Student: The target is a nuclear transport factor 2 family protein from Pseudomonadota.

Target sequence: MSEEQAISAVVHLYVDGMAFANEGALRKAFHPSASIVGNSGDAVEWLTRDAFIASIVREGAAPPDAQPLMEVEMVHITGDVASVKVIDEFAGARYSDYLSLLKVDGRWLIVNKVWHRHG

Starting minibinder sequence: MEFKSLEEAFEFFDELARELPGDDPESKKLKRALFRKYYDSYKGKGEAAQRRVAVYGAVELDLDLAEVLQ

This is the structural model for those sequences.
Amino acid sequence: MSEEQAISAVVHLYVDGMAFANEGALRKAFHPSASIVGNSGDAVEWLTRDAFIASIVREGAAPPDAQPLMEVEMVHITGDVASVKVIDEFAGARYSDYLSLLKVDGRWLIVNKVWHRHG
Amino acid sequence: MEFKSLEEAFEFFDELARELPGDDPESKKLKRALFRKYYDSYKGKGEAAQRRVAVYGAVELDLDLAEVLQ
């Protein structure tokens, strides 16, 4: 199994977790100490993993047969660190999500997401 | 009919998790085998549907998604 395949699995957990409010998938994708950061209007929104998961659960799942947008534009890997850019959708909006990943105890985990909402 | 609805797939994984709650190596081996069999039965339903089933099943059975997707 390649590092690229392992990272792709983490991105799938993240995208499905976000689209379908799958809390277990998000906990498998994100490091417990991860931060999720983006500009929301005039303020910087700086969430912990658990606050981010809570906000996803409050939004609710897409219909079961939805096909969430997932366009991986960049995967760069250096040793136990990686960067991924993915275009995805959430609550009717498109996002450019920059994910920073760290390999911890043989497992890739998202330690930071910085997002930009399009439109 | 070869393929089931997503709801039936989710119910299958929920029930399997209840029937096999252990984390011992033998339970994990059986969970991987049953996961793989059901995942392969979704071949031809489209990549997105198959991935949806895989994410749900791996989470419910506490499996390494990267290992089971190969």

All structures and binding effects here are computed, and only experiments could confirm them.

The first trial is A66G in the binder. What happens?

Tutor: The swap is predicted to be neutral. In helix 4, binder A66 rests against target M1 and A6, whereas glycine only grazes target M1 and A9. The alanine methyl group therefore seems to contribute little. The starting sequence remains the working design, the one each new trial builds on and is compared with.

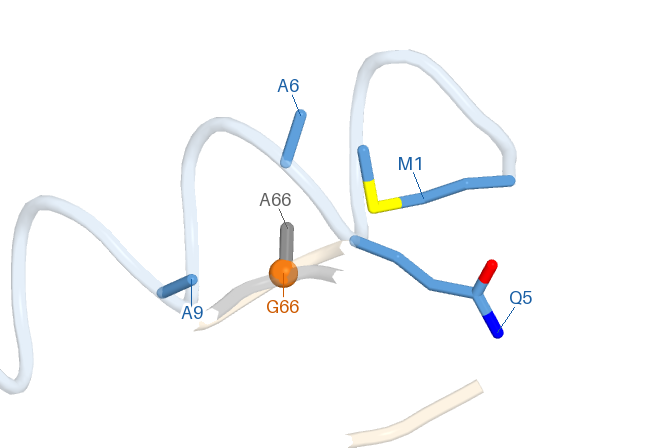
A66G near target M1, Q5, A6 and A9, with the old side chain in gray, the replacement in orange and target residues in blue. The close-ups each come from a single predicted structure, whose polar contacts are dashed; some don't hold up in repeat predictions, and the text doesn't count them.

Student: What does R51G/L65K do?

Tutor: The modelled interaction gets much weaker, and the pair is dropped. Binder R51, in helix 3, lies against target H12 and hydrogen-bonds to it, while binder L65, in helix 4, meets target A9 and L13. The variant cannot be placed reliably on the target. Glycine removes a hydrogen-bonding side chain and lysine brings charge to a nonpolar patch, so either could be responsible.

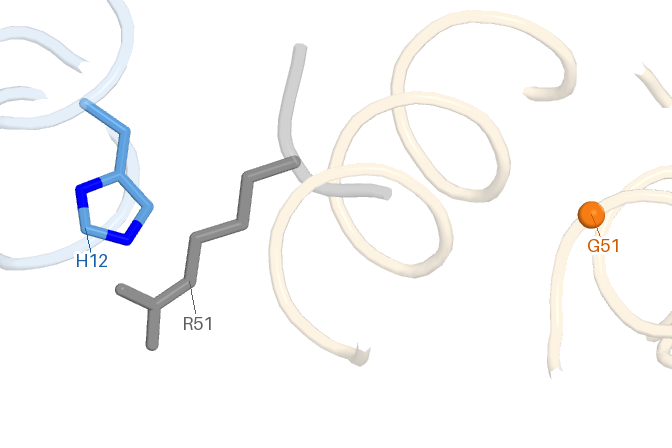
R51G beside target H12, with the variant overlaid on the earlier design's pose.

Student: How about F12K?

Tutor: It is predicted to be beneficial, and it enters the working design. Neither phenylalanine nor lysine at this helix 1 position keeps in contact with the target, so the contacts don't explain the gain. Trading an aromatic ring for a charged chain may act through the binder's own structure.

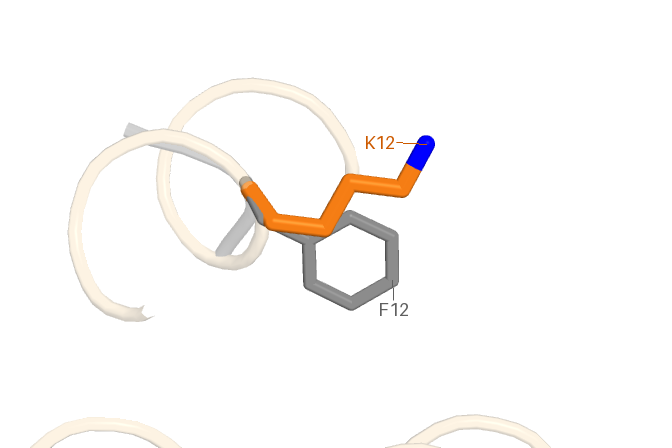
F12K in the binder, with no target residue near enough to draw.

Student: And A33R?

Tutor: That is predicted to diminish binding, so alanine stays. Binder position 33, in helix 2, has no lasting contact with the target before or after. Elsewhere, binder R51 gains a contact with target D16, but that hardly accounts for a loss. An added contact need not mean a better design.

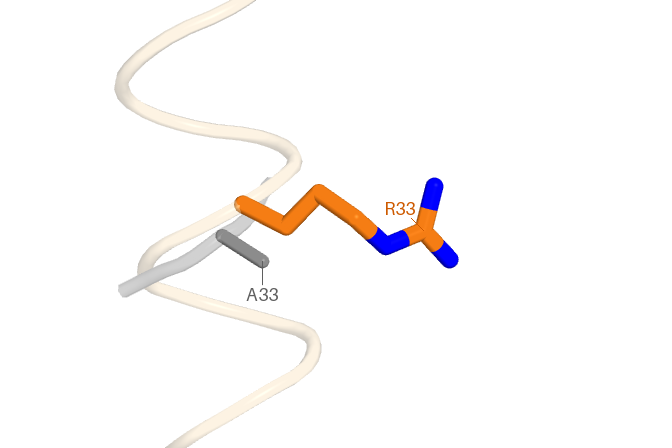
A33R in the binder, with no target residue in close range.

Student: What comes of L6I/F10L?

Tutor: The modelled interaction gets stronger, and both helix 1 swaps are kept. Binder residue 6 only brushes target P64 as either leucine or isoleucine, and residue 10 makes no persistent contact in either form. The new contacts arise elsewhere: binder E7 settles against target P64, and binder R51 meets target D16 and hydrogen-bonds to the backbone of target P68. The pair may adjust how the helices sit, though neither swap can be credited alone.

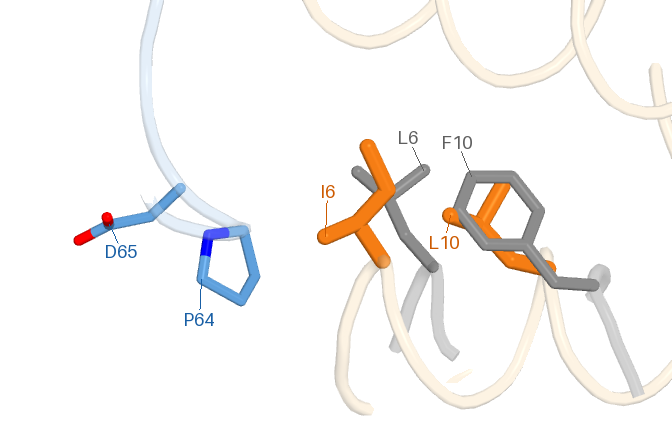
L6I/F10L with target P64 and D65.

Student: How does R51M/V59L fare?

Tutor: It is predicted to be strongly deleterious and is set aside. In the working design, binder R51 lies against target H12, D16 and M70, with a salt bridge to D16 and a hydrogen bond to the P68 backbone. Binder V59, in helix 3, fits against target G24, A25 and K28. No dependable binding arrangement emerges for the variant. Methionine cannot reproduce arginine's polar bonds, and leucine may crowd the valine site, but the trial doesn't separate these effects.

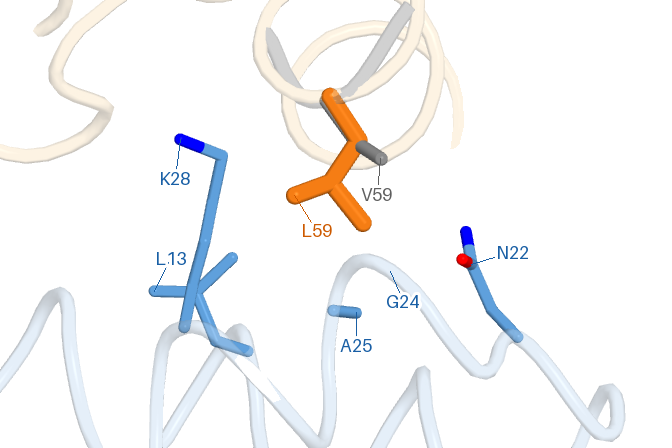
V59L among target L13, N22, G24, A25 and K28, with the variant overlaid on the earlier design's pose.

Student: What is the effect of A66R?

Tutor: Predicted binding falls sharply, so A66 stays. The binder's alanine touches target M1, and with arginine the binder's placement becomes uncertain. Since glycine is tolerated here, the likely trouble is added bulk or charge, more than the loss of alanine's contact.

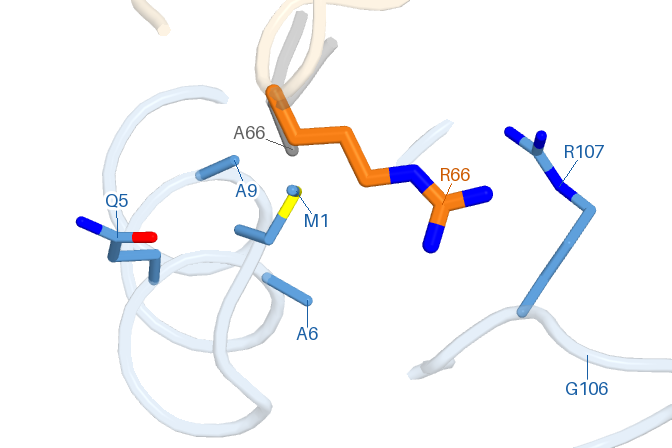
A66R with target M1, Q5, A6, A9, G106 and R107.

Student: What about L65M?

Tutor: The modelled interaction gets much weaker, and leucine is retained. Binder L65 sits against target A9 and L13. Methionine reaches both, and target H12 as well, so lost contacts aren't the explanation. Perhaps branched leucine fits this patch more snugly than the longer, more flexible methionine. Being hydrophobic is apparently not enough.

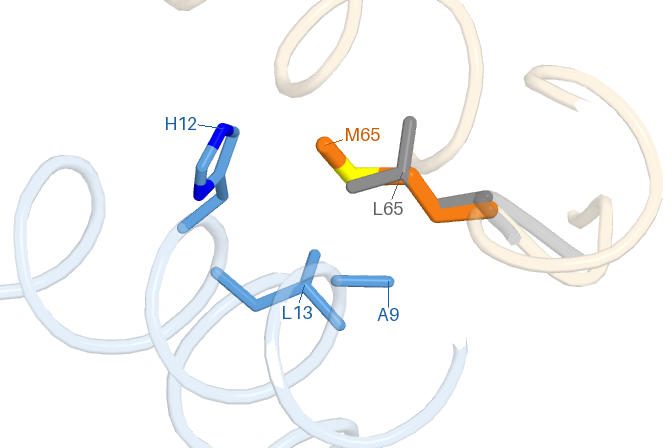
L65M beside target A9, H12 and L13.

Student: What happens with A33R/F35L?

Tutor: The pair is predicted to boost binding, and both swaps join the working design. Neither helix 2 position holds a target contact before or after, but the backbone of binder L63, in a loop, gains a hydrogen bond to target K28. A33R alone is unfavorable in the earlier trial, which makes it tempting to credit F35L. However, F35L is not tested alone, and L6I/F10L is now present too, so the benefit may depend on the combination.

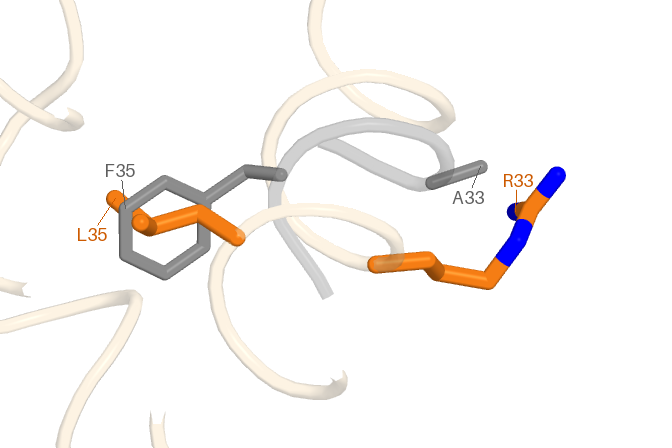
A33R/F35L in the binder, with no target residue close enough to show.

Student: And L34Y, between those two positions?

Tutor: It is predicted to be deleterious and is not kept. Neither side chain engages the target consistently, so the contacts leave this unexplained. One possibility is that the larger tyrosine, with its polar hydroxyl, disturbs how helix 2 fits into the binder.

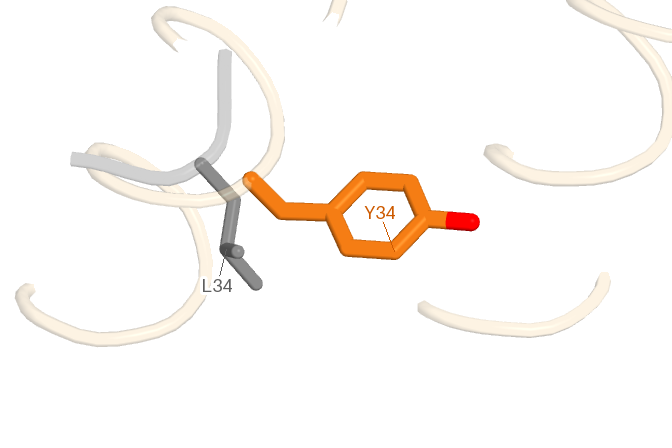
L34Y in the binder, with no target residue nearby to draw.

Student: How does R52M/A66L turn out?

Tutor: It is predicted to diminish binding greatly, so both swaps are discarded. Binder R52, in helix 3, leans on target F20 and hydrogen-bonds to the backbone of target P64, while binder A66 touches target M1 and A6. The variant finds no convincing position on the target. Methionine lacks arginine's hydrogen-bonding group, and leucine may be too large for position 66, but their shares of the loss are unknown.

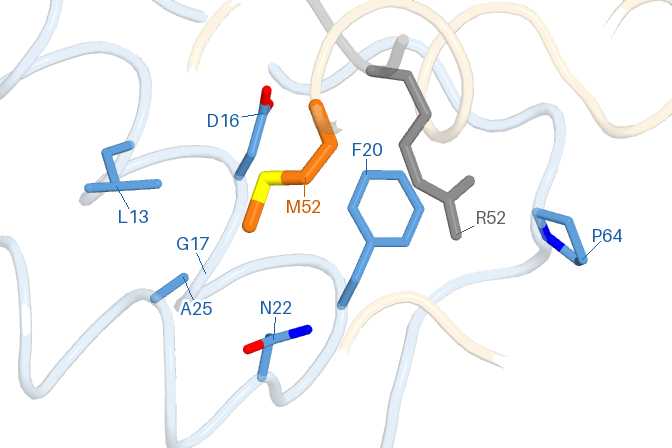
R52M with target L13, D16, G17, F20, N22, A25 and P64.

Student: What does F13L in the binder do?

Tutor: The modelled interaction gets stronger, and the swap is carried forward. This helix 1 position has no stable target contact with either residue, so there is no direct explanation at the interface. A smaller hydrophobic side chain might help the binder's helices settle together.

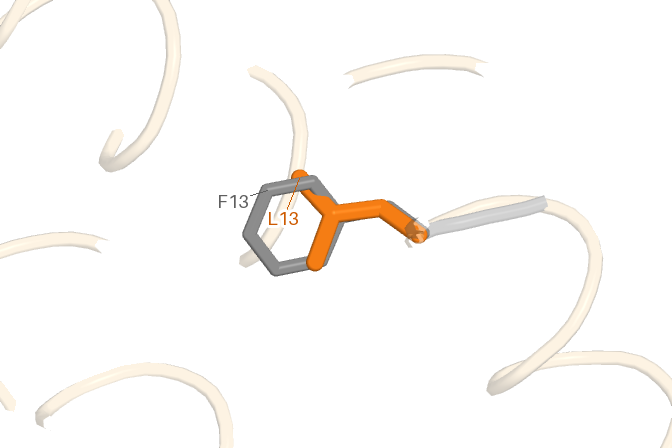
F13L in the binder, with no target residue within drawing range.

Student: How about A48L/V59H?

Tutor: Predicted binding drops steeply, and the working design is unchanged. Binder A48, in helix 3, sits against target Q67, and binder V59 against target G24, A25 and K28. After the swaps, it is unclear where the binder would sit. Both add bulk, and histidine also brings a polar ring to a close nonpolar contact. Crowding at either site is plausible.

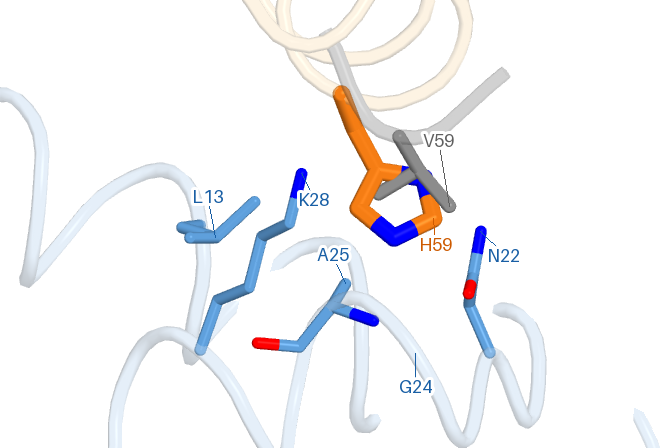
V59H among target L13, N22, G24, A25 and K28.

Student: And A48E?

Tutor: This swap is predicted to be highly deleterious, so alanine remains. Glutamate still touches target Q67, as alanine does, so the contacts alone don't reveal the cause. A longer, negatively charged side chain may be costly to fit against this target loop, especially if it has to shed water.

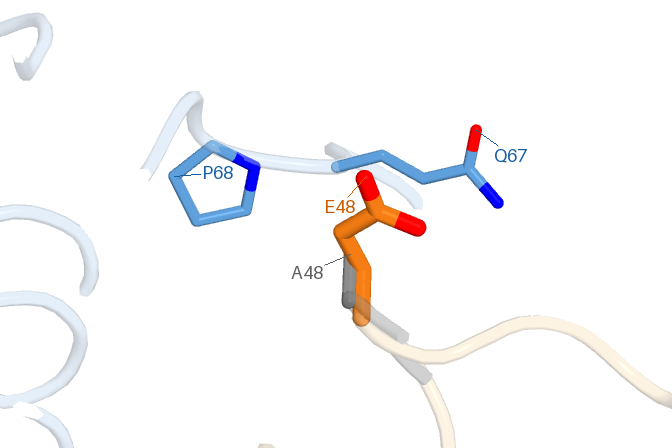
A48E beside target Q67 and P68.

Student: What comes of I6V?

Tutor: The modelled interaction stays about the same, and the working design keeps I6. The binder's isoleucine only skims target P64, and the shorter valine has no regular target contact. That marginal touch appears to matter little.

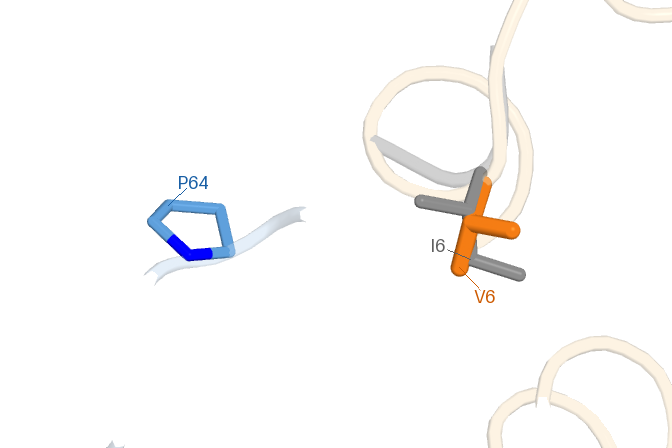
I6V near target P64.

Student: What is the outcome of R52E?

Tutor: The modelled interaction gets far weaker, and R52 is retained. The binder's arginine lies against target F20 and hydrogen-bonds to the target P64 backbone, while its own backbone bonds to target D16. With glutamate, no trustworthy complex emerges. The shorter side chain probably covers F20 less well, cannot donate the bond to P64, and may be repelled by D16.

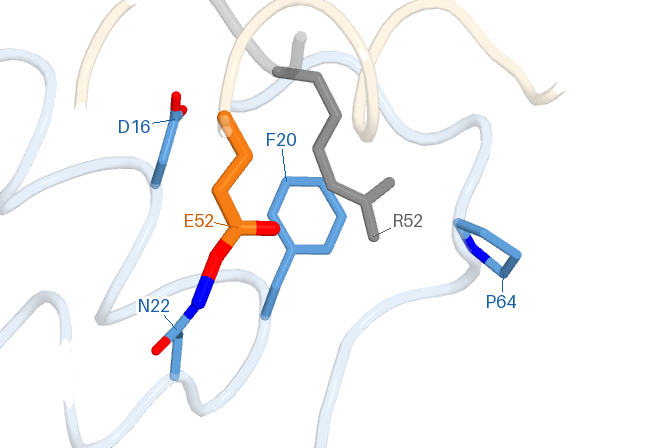
R52E with target D16, F20, N22 and P64.

Student: How does V59L/L65V do?

Tutor: It is predicted to diminish binding severely, and neither swap is kept. Binder V59 normally meets target G24, A25 and K28, and binder L65 meets target A9 and L13, but the variant has no well-defined placement. Both sites stay hydrophobic, which suggests that size and shape matter: leucine may be too long at 59, valine too short at 65, or both.

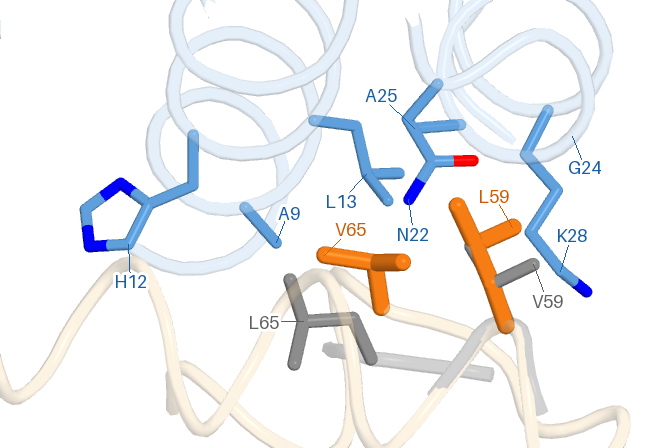
V59L/L65V with target A9, H12, L13, N22, G24, A25 and K28, with the variant overlaid on the earlier design's pose.

Student: What about L65S?

Tutor: It is predicted to be very deleterious, so leucine stays. Binder L65 covers target A9 and L13, whereas the serine variant cannot be positioned with any certainty. A small polar side chain probably leaves that nonpolar patch poorly covered, consistent with a site that prefers leucine's shape and chemistry.

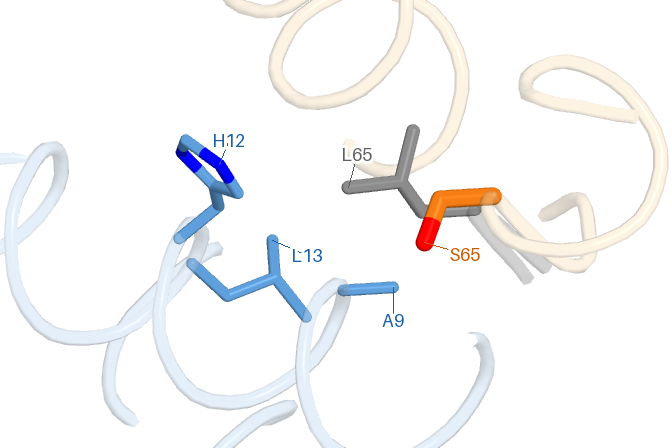
L65S beside target A9, H12 and L13.

Student: Which design comes out best overall?

Tutor: The working design carrying L6I/F10L/F12K/F13L/A33R/F35L. Its modelled interaction is much stronger than that of the starting design, and its interface is predicted with confidence.

Final sequence: MEFKSIEEALEKLDELARELPGDDPESKKLKRRLLRKYYDSYKGKGEAAQRRVAVYGAVELDLDLAEVLQ

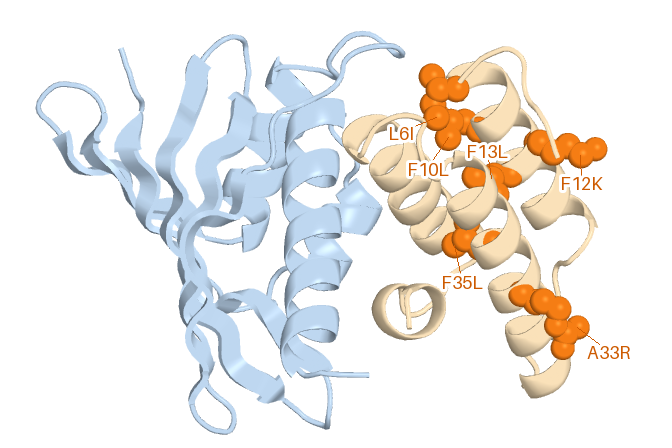
The whole final complex, with the target in pale blue, the binder in pale orange and side chains that differ from the start as orange spheres.

Student: So what does this target want from a binder?

Tutor: The predictions favor an interface carried by helix 3, helix 4 and the loop between them. Arginine suits binder positions 51 and 52, offering both a long contact surface and hydrogen-bond donors. R51 meets target H12 and M70, forms a salt bridge with D16 and bonds to the P68 backbone, while R52 covers target F20 and bonds to the P64 backbone. Binder position 65 favors leucine against target A9 and L13, and position 59 appears to suit a compact valine against target G24, A25 and K28. The evidence for R51 and V59 is less direct, because they change only in paired swaps.

Small residues are favored at binder position 48, with alanine against target Q67, and at 66, with alanine or glycine near target M1. In the model, binder V55 also lies against target H12, L13 and D16, and target K28 forms a salt bridge with binder D62 and a hydrogen bond with the binder's L63 backbone. Binder E7 and Q70 touch target P64 and M1, respectively. No trial varies those five binder positions.

The predictions argue against glutamate at binder positions 48 or 52, a bulky charged residue at 66, and even a conservative replacement such as methionine at 65. All the gains come from helices 1 and 2, at positions with little or no target contact, and each replaces a phenylalanine, alone or alongside another swap. Not every change there helps, but the favored approach is to preserve the contact residues and refine the helices that support them.